Q: The target is a bacterial DUF86 domain-containing protein: MPRDWRIRRSDIIEACERAMGYVKDVDFTAFQADAMRQDAVVRCIEIIGEAARHMPEDARALFPDVSWEDVVGMRNLLAHEYFGVDLTIVWTTVQEDLPALARSLREK

The starting nanobody, numbered sequentially along its chain, is: QVQLVESGGGLVRTGGSLRLSCAASGSISRMSIFKWYRQAPGLQREWIATIGSGSSGVYASSVEGRFTGSRENEETVYLYLNNLEPEDTAVYYCEVLDYSSGEAYWGQGTQVTVSS

Computed backbone of the complex, before any changes:
């Protein structure tokens, strides 16, 4: 069955909060050394982008502070198949963009 | 097509400071991420900073505590170089990764020279 947009919103919020939790009390040096944590955060970014891609236009209009093209495009960080994922980009995304996204989506 | 222009390089004495800027021409997304690199004579290009959409940054250990990046807006990022040493002499490059397109764009570089 198709999921309604409120379920997709909840999926995005939950994935943001999981990713933020995975790096709680972790600095970048520790993040660089932990492949399992890296994979977990990357998976959350994939979930966020996929859920955002399915948000209908009229639901997106309810969240004008969200740059939906950027949120859908977050997984483009993961399109670098030749050299792998740039962890500094993943790190700054989880430190800044994910908290802002979760906050924007919760305010409705 | 996005083009980047670095500026703000120059000659400075040991202990001095500079502010580099990187300005994108053309439209980039609000969540684009900027990176700074440098290349000293005879060495390979070195990543030195990644600056997120809200100015948080990750820095190479060689510059941490001395260099600070900030995002002026969607199209412009600064790199503040403090307590410069002769070993910081290099051409400094910026790169932007645009989230929505997945494209990366590079500047041509700006020279920083630190004299004794």

Where do they meet?

A: On a mostly helical target surface, where acidic Asp70, Asp86, Glu96 and Asp97 accompany nonpolar Met74, Leu77 and Ile89. The nanobody's CDR1 loop reaches Asp70 and Asp86, CDR2 meets Thr88 and Glu96, and CDR3 lies against Met74 and Leu77. All structures and binding outcomes here are model predictions, untested by experiment. Mutated residues are always the nanobody's and their partners the target's. Each round is compared with the reference, the best design so far.

Q: Round 1 is p.Ser53Ala/p.Gly102Ser. Ser53 in CDR2 hydrogen-bonds to Asp97 and, through its backbone, Glu96; Gly102 in CDR3 grazes Asn76 and His80. What happens?

A: The pair is disfavored by the calculation. Ser102 gains a hydrogen bond to Asn76, but Ala53 has no hydroxyl for Asp97, probably the greater loss.

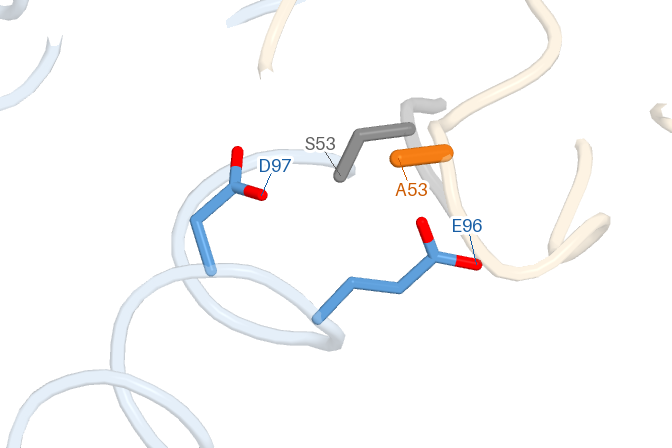
The p.Ser53Ala site by target Glu96 and Asp97, with the old side chain gray, the new orange and the target blue. These views use one predicted model apiece and draw its polar contacts as dashes; the text follows the consensus of the predictions, so the two can differ.

Q: Round 2 is p.Gly54Tyr/p.Tyr99Phe. Gly54 bonds to Glu96 through its backbone. Tyr99 rests on Asp70, Met74 and Leu77 and hydrogen-bonds to Asn76, Thr93 and Asp97.

A: Predicted affinity increases, and this becomes the reference. Tyr54 keeps the backbone bond and lies against Glu96 and the target's Ala100. Phe99 loses the hydrogen bonds but retains the packing. Either extra buried surface at 54 or a less polar ring at 99 could be responsible.

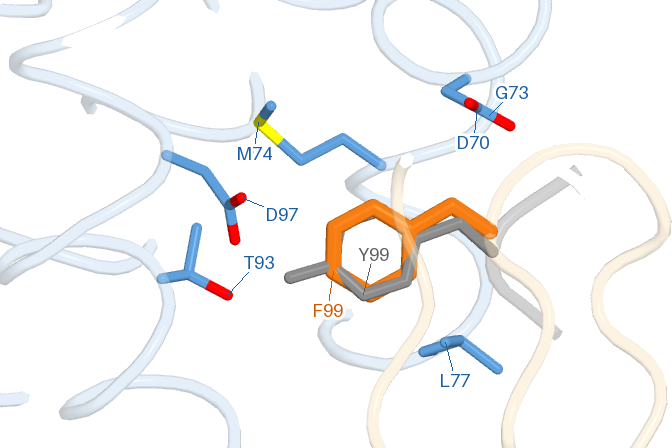
The p.Tyr99Phe site among target Asp70, Met74, Leu77, Thr93 and Asp97.

Q: Round 3 is p.Ser55Gly/p.Ser100Ala. Ser55 has a backbone bond to Glu96; Ser100 has one to Asp70 and touches Glu69 and Asp70.

A: The calculation favors the pair, so both carry forward. Those contacts persist, and Phe99 gains a backbone bond to Asn76. Neither hydroxyl was bonding to the target, and smaller residues may let the loops settle better.

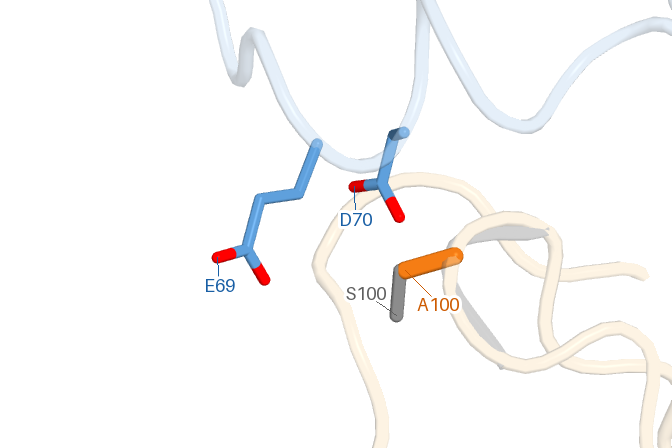
The p.Ser100Ala site beside target Glu69 and Asp70.

Q: Round 4 is p.Ser29Asn/p.Tyr54Leu/p.Ala100Leu/p.Ser101Ala. Ser29 hydrogen-bonds to Asp70, Ser101 grazes Asn76, and Tyr54 and the nanobody's Ala100 sit as just described.

A: Predicted affinity decreases sharply. Asn29 touches Asp70 without bonding, Leu54 misses the target's Ala100, Ala101 has no steady partner, and Leu100 loses Asp70 altogether. Leucine may be too bulky at 100, though no single mutation can be blamed.

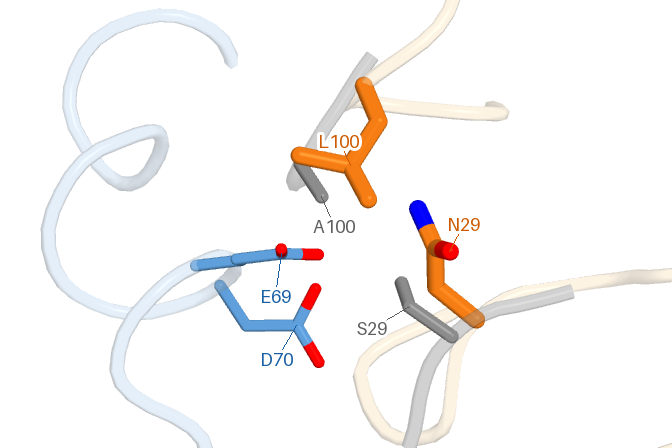
The p.Ala100Leu and p.Ser29Asn sites near target Glu69 and Asp70.

Q: Round 5 is p.Tyr54Arg/p.Ser101Thr/p.Glu103Lys/p.Ala104Ser. Besides Tyr54 on Glu96, these are peripheral CDR3 positions: Ser101 brushes Asn76, Ala104 brushes His80, and Glu103 has no steady partner.

A: The set is predicted to be neutral, and the reference stays. Arg54 holds Glu96 as tyrosine did, without a salt bridge, but loses the target's Ala100. The other three barely engage, which probably explains their tolerance.

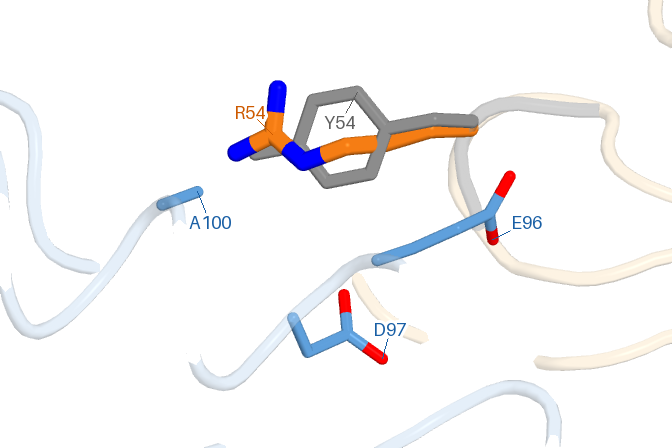
The p.Tyr54Arg site by target Glu96, Asp97 and Ala100.

Q: Round 6 is p.Lys35Asn/p.Leu97His. Lys35 forms a salt bridge with Asp86, and Leu97 in CDR3 contacts Leu77, His80 and Ile89.

A: This design is less likely to bind, by the model. Asn35 only skims Asp86, and His97 retains just Ile89. Losing the charge pair and the nonpolar packing could both matter.

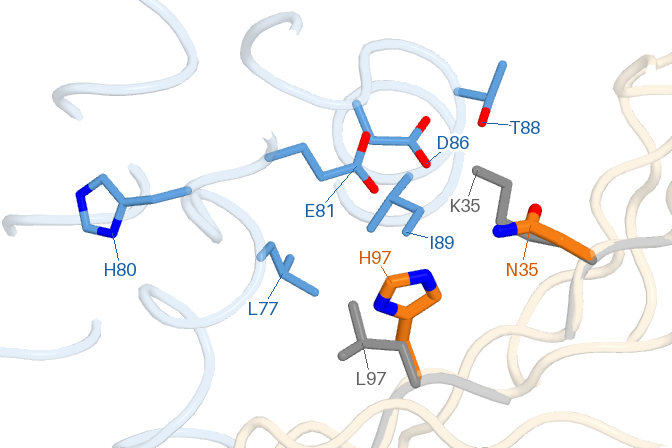
The p.Leu97His and p.Lys35Asn sites near target Leu77, His80, Asp86 and Ile89.

Q: Round 7 is p.Ile33Arg/p.Thr50Arg/p.Ser53Arg/p.Ser56Gly. Ile33 sits on Ile89, while the side chains of Thr50, Ser53 and Ser56 hydrogen-bond to Thr88, Asp97 and Glu96, respectively.

A: The combination is predicted to be severely deleterious. The model cannot place the nanobody reliably, so no contacts can be read. Three long arginines plausibly overcrowd closely fitted positions, however acidic the target.

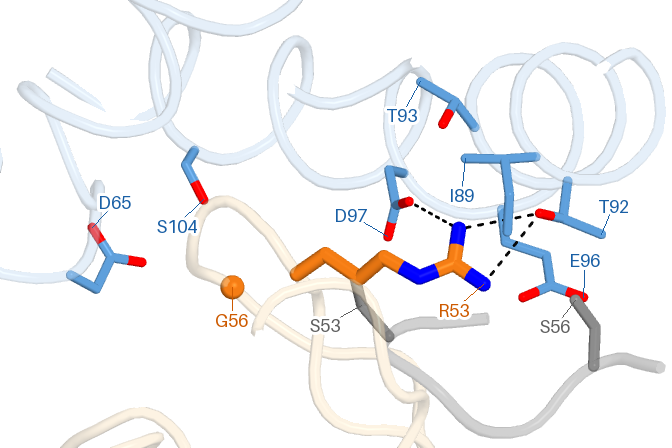
The p.Ser53Arg and p.Ser56Gly sites, with target residues including Glu96 and Asp97.

Q: Round 8 is p.Thr50Ser/p.Ser53Thr/p.Ser56Pro/p.Gly102Ile. The same three hydrogen-bonding residues change, including Ser56 with its additional backbone bond to Glu96, along with Gly102 near Asn76.

A: The calculation strongly disfavors it. Ser50 and Thr53 keep their bonds, but Pro56 nearly leaves Glu96. Ile102 meets Asn76, Leu77 and His80, while Phe99 loses its backbone bond. Proline, lacking a backbone NH, is a likely culprit, although Ile102 may also displace CDR3.

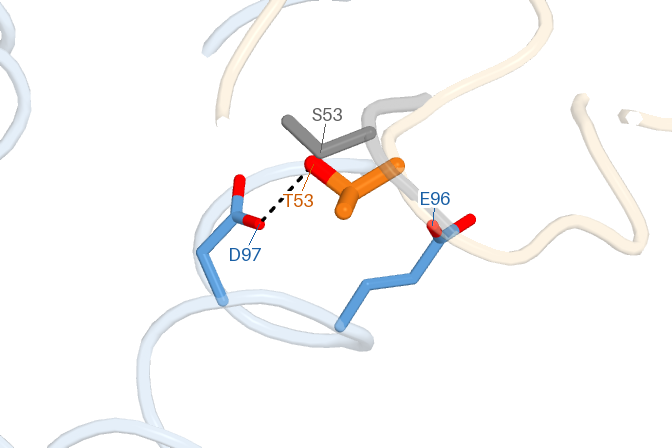
The p.Ser53Thr site beside target Glu96 and Asp97.

Q: Round 9 is p.Phe99Asp/p.Ser101Val. Phe99 lies on Asp70, Met74 and Leu77; Ser101 hardly reaches Asn76.

A: Predicted affinity decreases steeply. The nanobody adopts a different pose, with Asp99 bonding to the target's Arg8 and His54 and Val101 unengaged. A carboxylate probably cannot replace a ring on a nonpolar patch bordered by acids.

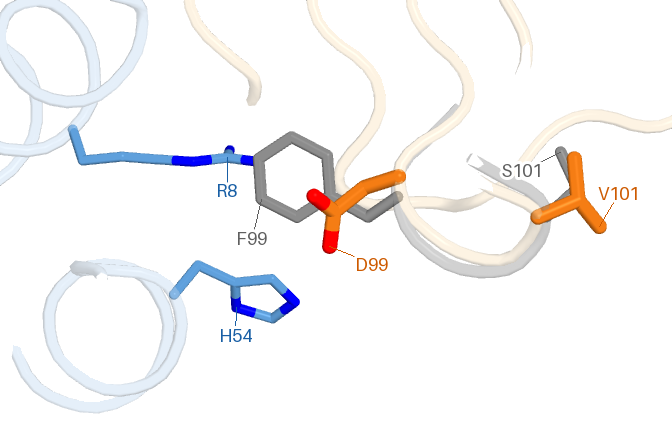
The p.Phe99Asp and p.Ser101Val sites with target Arg8 and His54, the old binder overlaid on the new pose.

Q: Round 10 is p.Tyr54Ile/p.Ser56Arg. Both original residues press against Glu96, and Tyr54 also reaches the target's Ala100.

A: The pair is predicted to be harmful. Both backbone bonds survive, but Ile54 misses the target's Ala100, and Arg56 gives up serine's side-chain bond without forming a salt bridge. Round 5 tolerated that first loss, so contacts alone leave the cause uncertain.

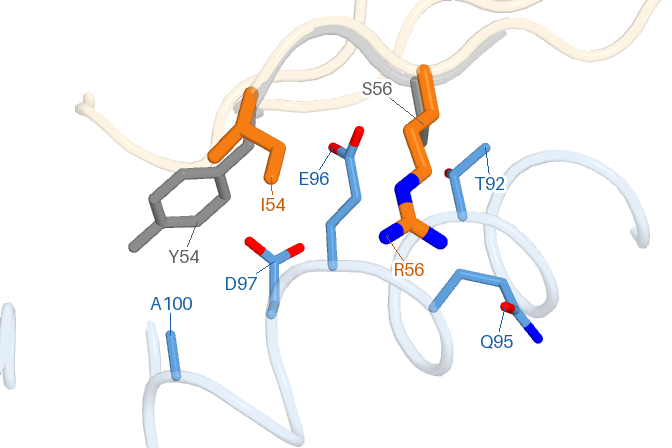
The p.Ser56Arg and p.Tyr54Ile sites near target Thr92, Gln95, Glu96 and Ala100.

Q: Round 11 is p.Lys35Trp/p.Gly102Tyr. Lys35 pairs with Asp86, and Gly102 skims Asn76.

A: Binding becomes less likely, by the model. Trp35 hydrogen-bonds to Asp86 and touches Ile89, while Tyr102 bonds to Asn76 and His80. However, the salt bridge disappears, Leu97 leaves Ile89, and Phe99 loses its backbone bond. The new contacts seemingly fail to compensate.

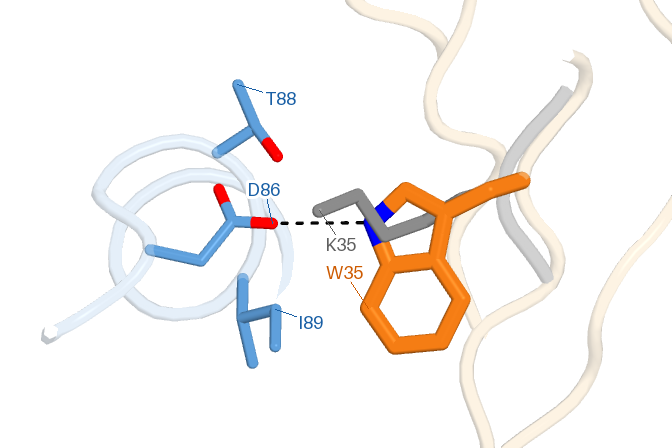
The p.Lys35Trp site by target Asp86, Thr88 and Ile89.

Q: Round 12 is p.Lys35Arg/p.Gly55Asn/p.Ser101Leu/p.Glu103Asn. Lys35 holds Asp86, Gly55 bonds to Glu96, and the other two have little or no contact.

A: The set is predicted to be highly deleterious. Arg35 preserves the salt bridge, Asn55 preserves the backbone bond, and the other two remain marginal. Phe99 loses its bond to Asn76, but that hardly explains so large a drop.

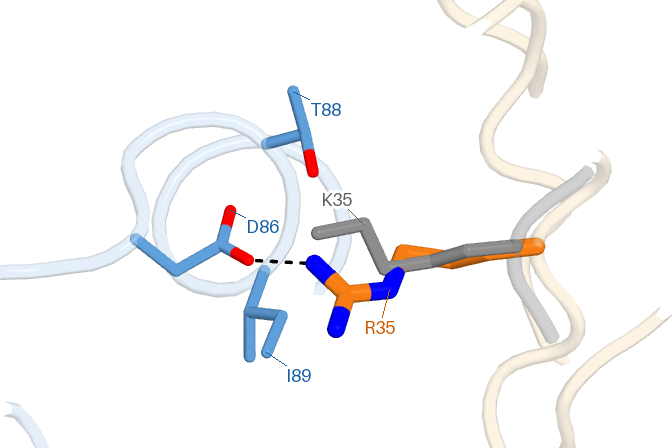
The p.Lys35Arg site by target Asp86, Thr88 and Ile89.

Q: Round 13 is p.Thr50Phe/p.Tyr54Arg/p.Ser56Pro/p.Ala104Leu. Thr50 bonds to Thr88, Tyr54 and Ser56 grip Glu96, and Ala104 brushes His80.

A: The calculation heavily disfavors this design, and no trustworthy binding arrangement emerges. Since Arg54 was tolerated earlier, crowding by Phe50 or a backbone constrained by Pro56 is more plausible.

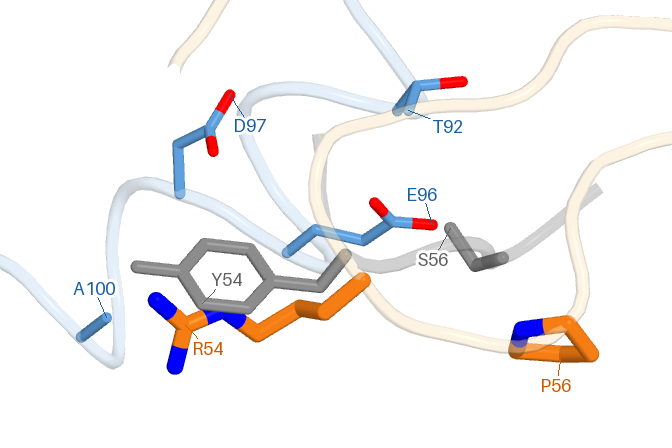
The p.Tyr54Arg and p.Ser56Pro sites with target Thr92, Glu96, Asp97 and Ala100.

Q: Round 14 is p.Ser29Gly/p.Ile33Val/p.Ser56Leu/p.Glu103Lys. Ser29 bonds to Asp70, Ile33 rests on Ile89, Ser56 bonds to Glu96, and Glu103 has no steady partner.

A: Together they are predicted to be beneficial, giving a new reference. Gly29 barely meets Asp70, Val33 keeps Ile89, and Lys103 stays free. Leu56 retains the backbone bond and spreads across Thr92, Gln95 and Glu96, while the nanobody's Met31 gains Val71 and Met74. Broader packing may outweigh the lost hydrogen bonds, though no mutation is isolated.

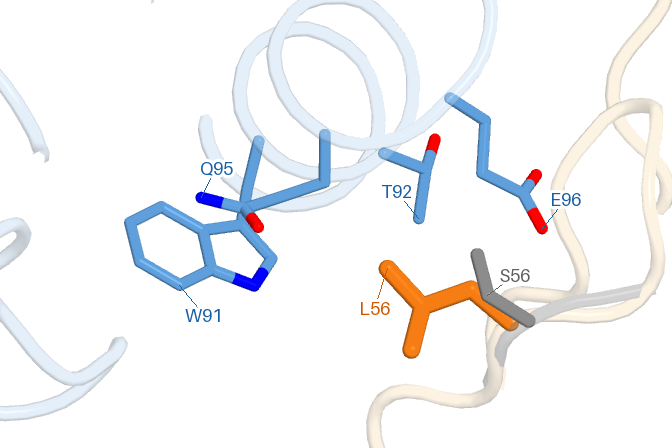
The p.Ser56Leu site among target Trp91, Thr92, Gln95 and Glu96.

Q: Round 15 is p.Gly29Lys/p.Thr50Leu. Gly29 grazes Asp70; Thr50 both touches and hydrogen-bonds to Thr88.

A: Predicted affinity decreases. Lys29 meets Asp70 without a salt bridge. Leu50 contacts Thr88, Ile89 and Thr92 but loses the hydrogen bond, and Leu97 slips off Leu77. Position 50 may need a small, hydroxyl-bearing side chain.

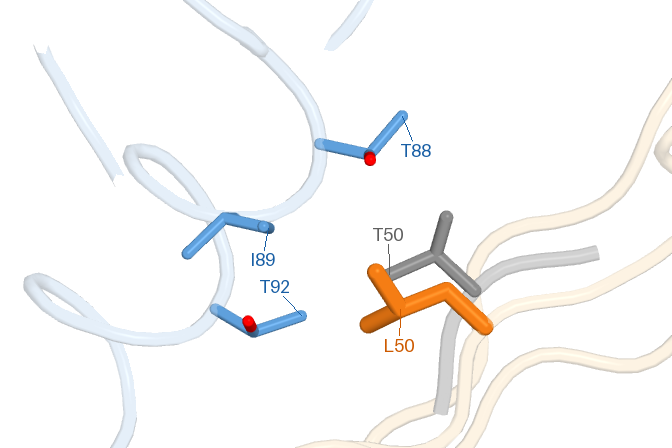
The p.Thr50Leu site against target Thr88, Ile89 and Thr92.

Q: Round 16 is p.Asp98Val/p.Ser101Thr. Asp98 sits near the like-charged Asp70, and Ser101 skims Asn76.

A: The calculation shows no clear preference, so the reference stands. Val98 removes the charge and grazes Leu77, while Thr101 has no steady contact. Any repulsion was apparently minor.

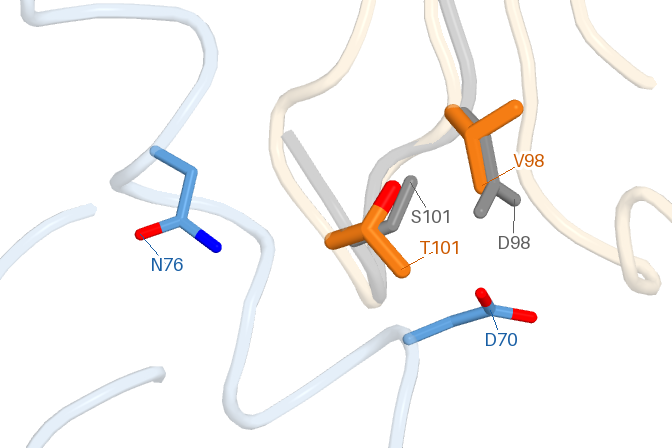
The p.Asp98Val and p.Ser101Thr sites near target Asp70 and Asn76.

Q: Round 17 is p.Ser101Thr/p.Ala104Ser. Ser101 brushes Asn76, and Ala104 now has no steady partner.

A: These are predicted to be harmless but bring no gain. Thr101 and Ser104 only graze Asn76 and His80, respectively, probably too lightly to matter.

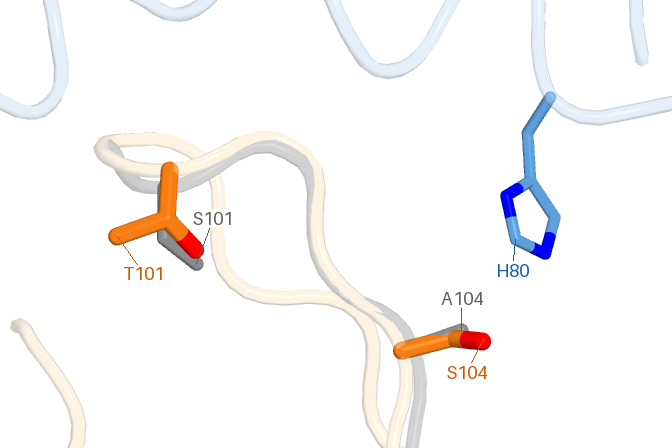
The p.Ser101Thr and p.Ala104Ser sites near target His80.

Q: Round 18 is p.Arg30Lys/p.Ala104Ser. Arg30 in CDR1 bonds to Asp70 through its backbone, and Ala104 is unengaged.

A: Predicted affinity barely changes, leaving the reference in place. Lys30 keeps both charge and bond, and Ser104 skims His80. A backbone contact presumably survives such a conservative swap easily.

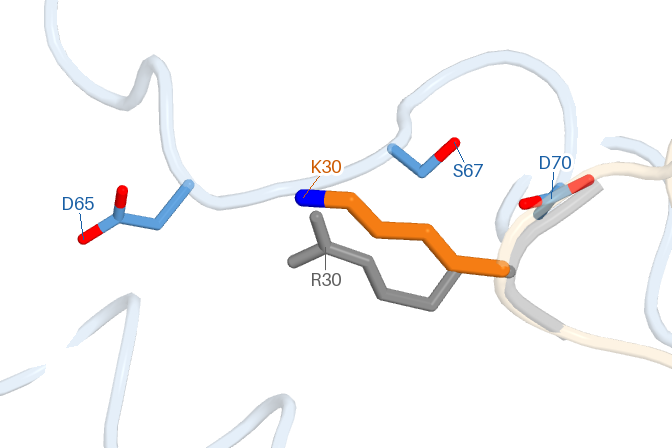
The p.Arg30Lys site by target Asp65, Ser67 and Asp70.

Q: Round 19 is p.Tyr54Arg/p.Ser101Thr. Tyr54 covers Glu96 and the target's Ala100; Ser101 grazes Asn76.

A: The pair is predicted to be neutral and is not kept. Thr101 stays marginal, while Arg54 loses the target's Ala100 but retains its packing and backbone bond at Glu96. A long side chain apparently can substitute for the ring.

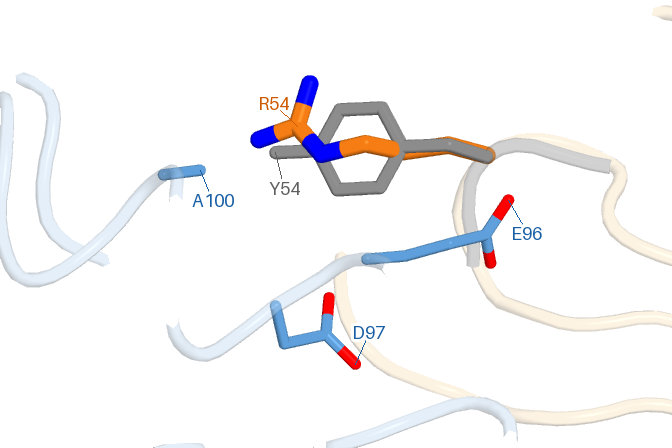
The p.Tyr54Arg site beside target Glu96, Asp97 and Ala100.

Q: Which design is best overall?

A: That of round 14, which the calculation strongly favors over the start, with a confidently modelled interface. It carries p.Ser29Gly/p.Ile33Val/p.Gly54Tyr/p.Ser55Gly/p.Ser56Leu/p.Tyr99Phe/p.Ser100Ala/p.Glu103Lys.

Its sequence is: QVQLVESGGGLVRTGGSLRLSCAASGSIGRMSVFKWYRQAPGLQREWIATIGSYGLGVYASSVEGRFTGSRENEETVYLYLNNLEPEDTAVYYCEVLDFASGKAYWGQGTQVTVSS

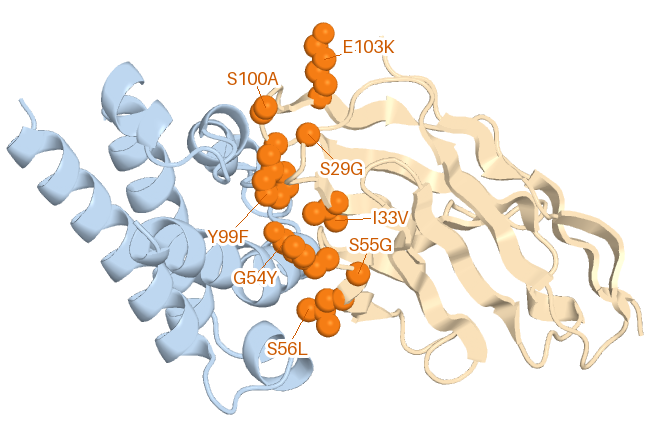
The final complex, target pale blue and binder pale orange, with side chains that differ from the start as orange spheres.

Q: What does this target want from a binder?

A: The predictions favor precise polar anchors surrounded by nonpolar packing, although mutations always came in groups, so individual roles are inferred. The nanobody's backbone holds Glu96 from positions 53 to 56 and Asp70 from 30 and 31. Lys35 pairs with Asp86, and small hydroxyl-bearing residues at 50 and 53 suit Thr88 and Asp97.

For packing, the favored design sets Phe99 on Met74, Leu77 and Ile89, supported by Met31, Val33 and Leu97, with Leu56 along Thr92 and Gln95. Position 54 accepts tyrosine or arginine, 55 and 100 do well small, and 101, 103 and 104 tolerate modest changes.

The predictions argue against proline at 56, an acid at 99, losing the charge at 35, and bulk at 50, 100 or 102. Adding positive residues simply because the target is acidic brings no clear predicted benefit.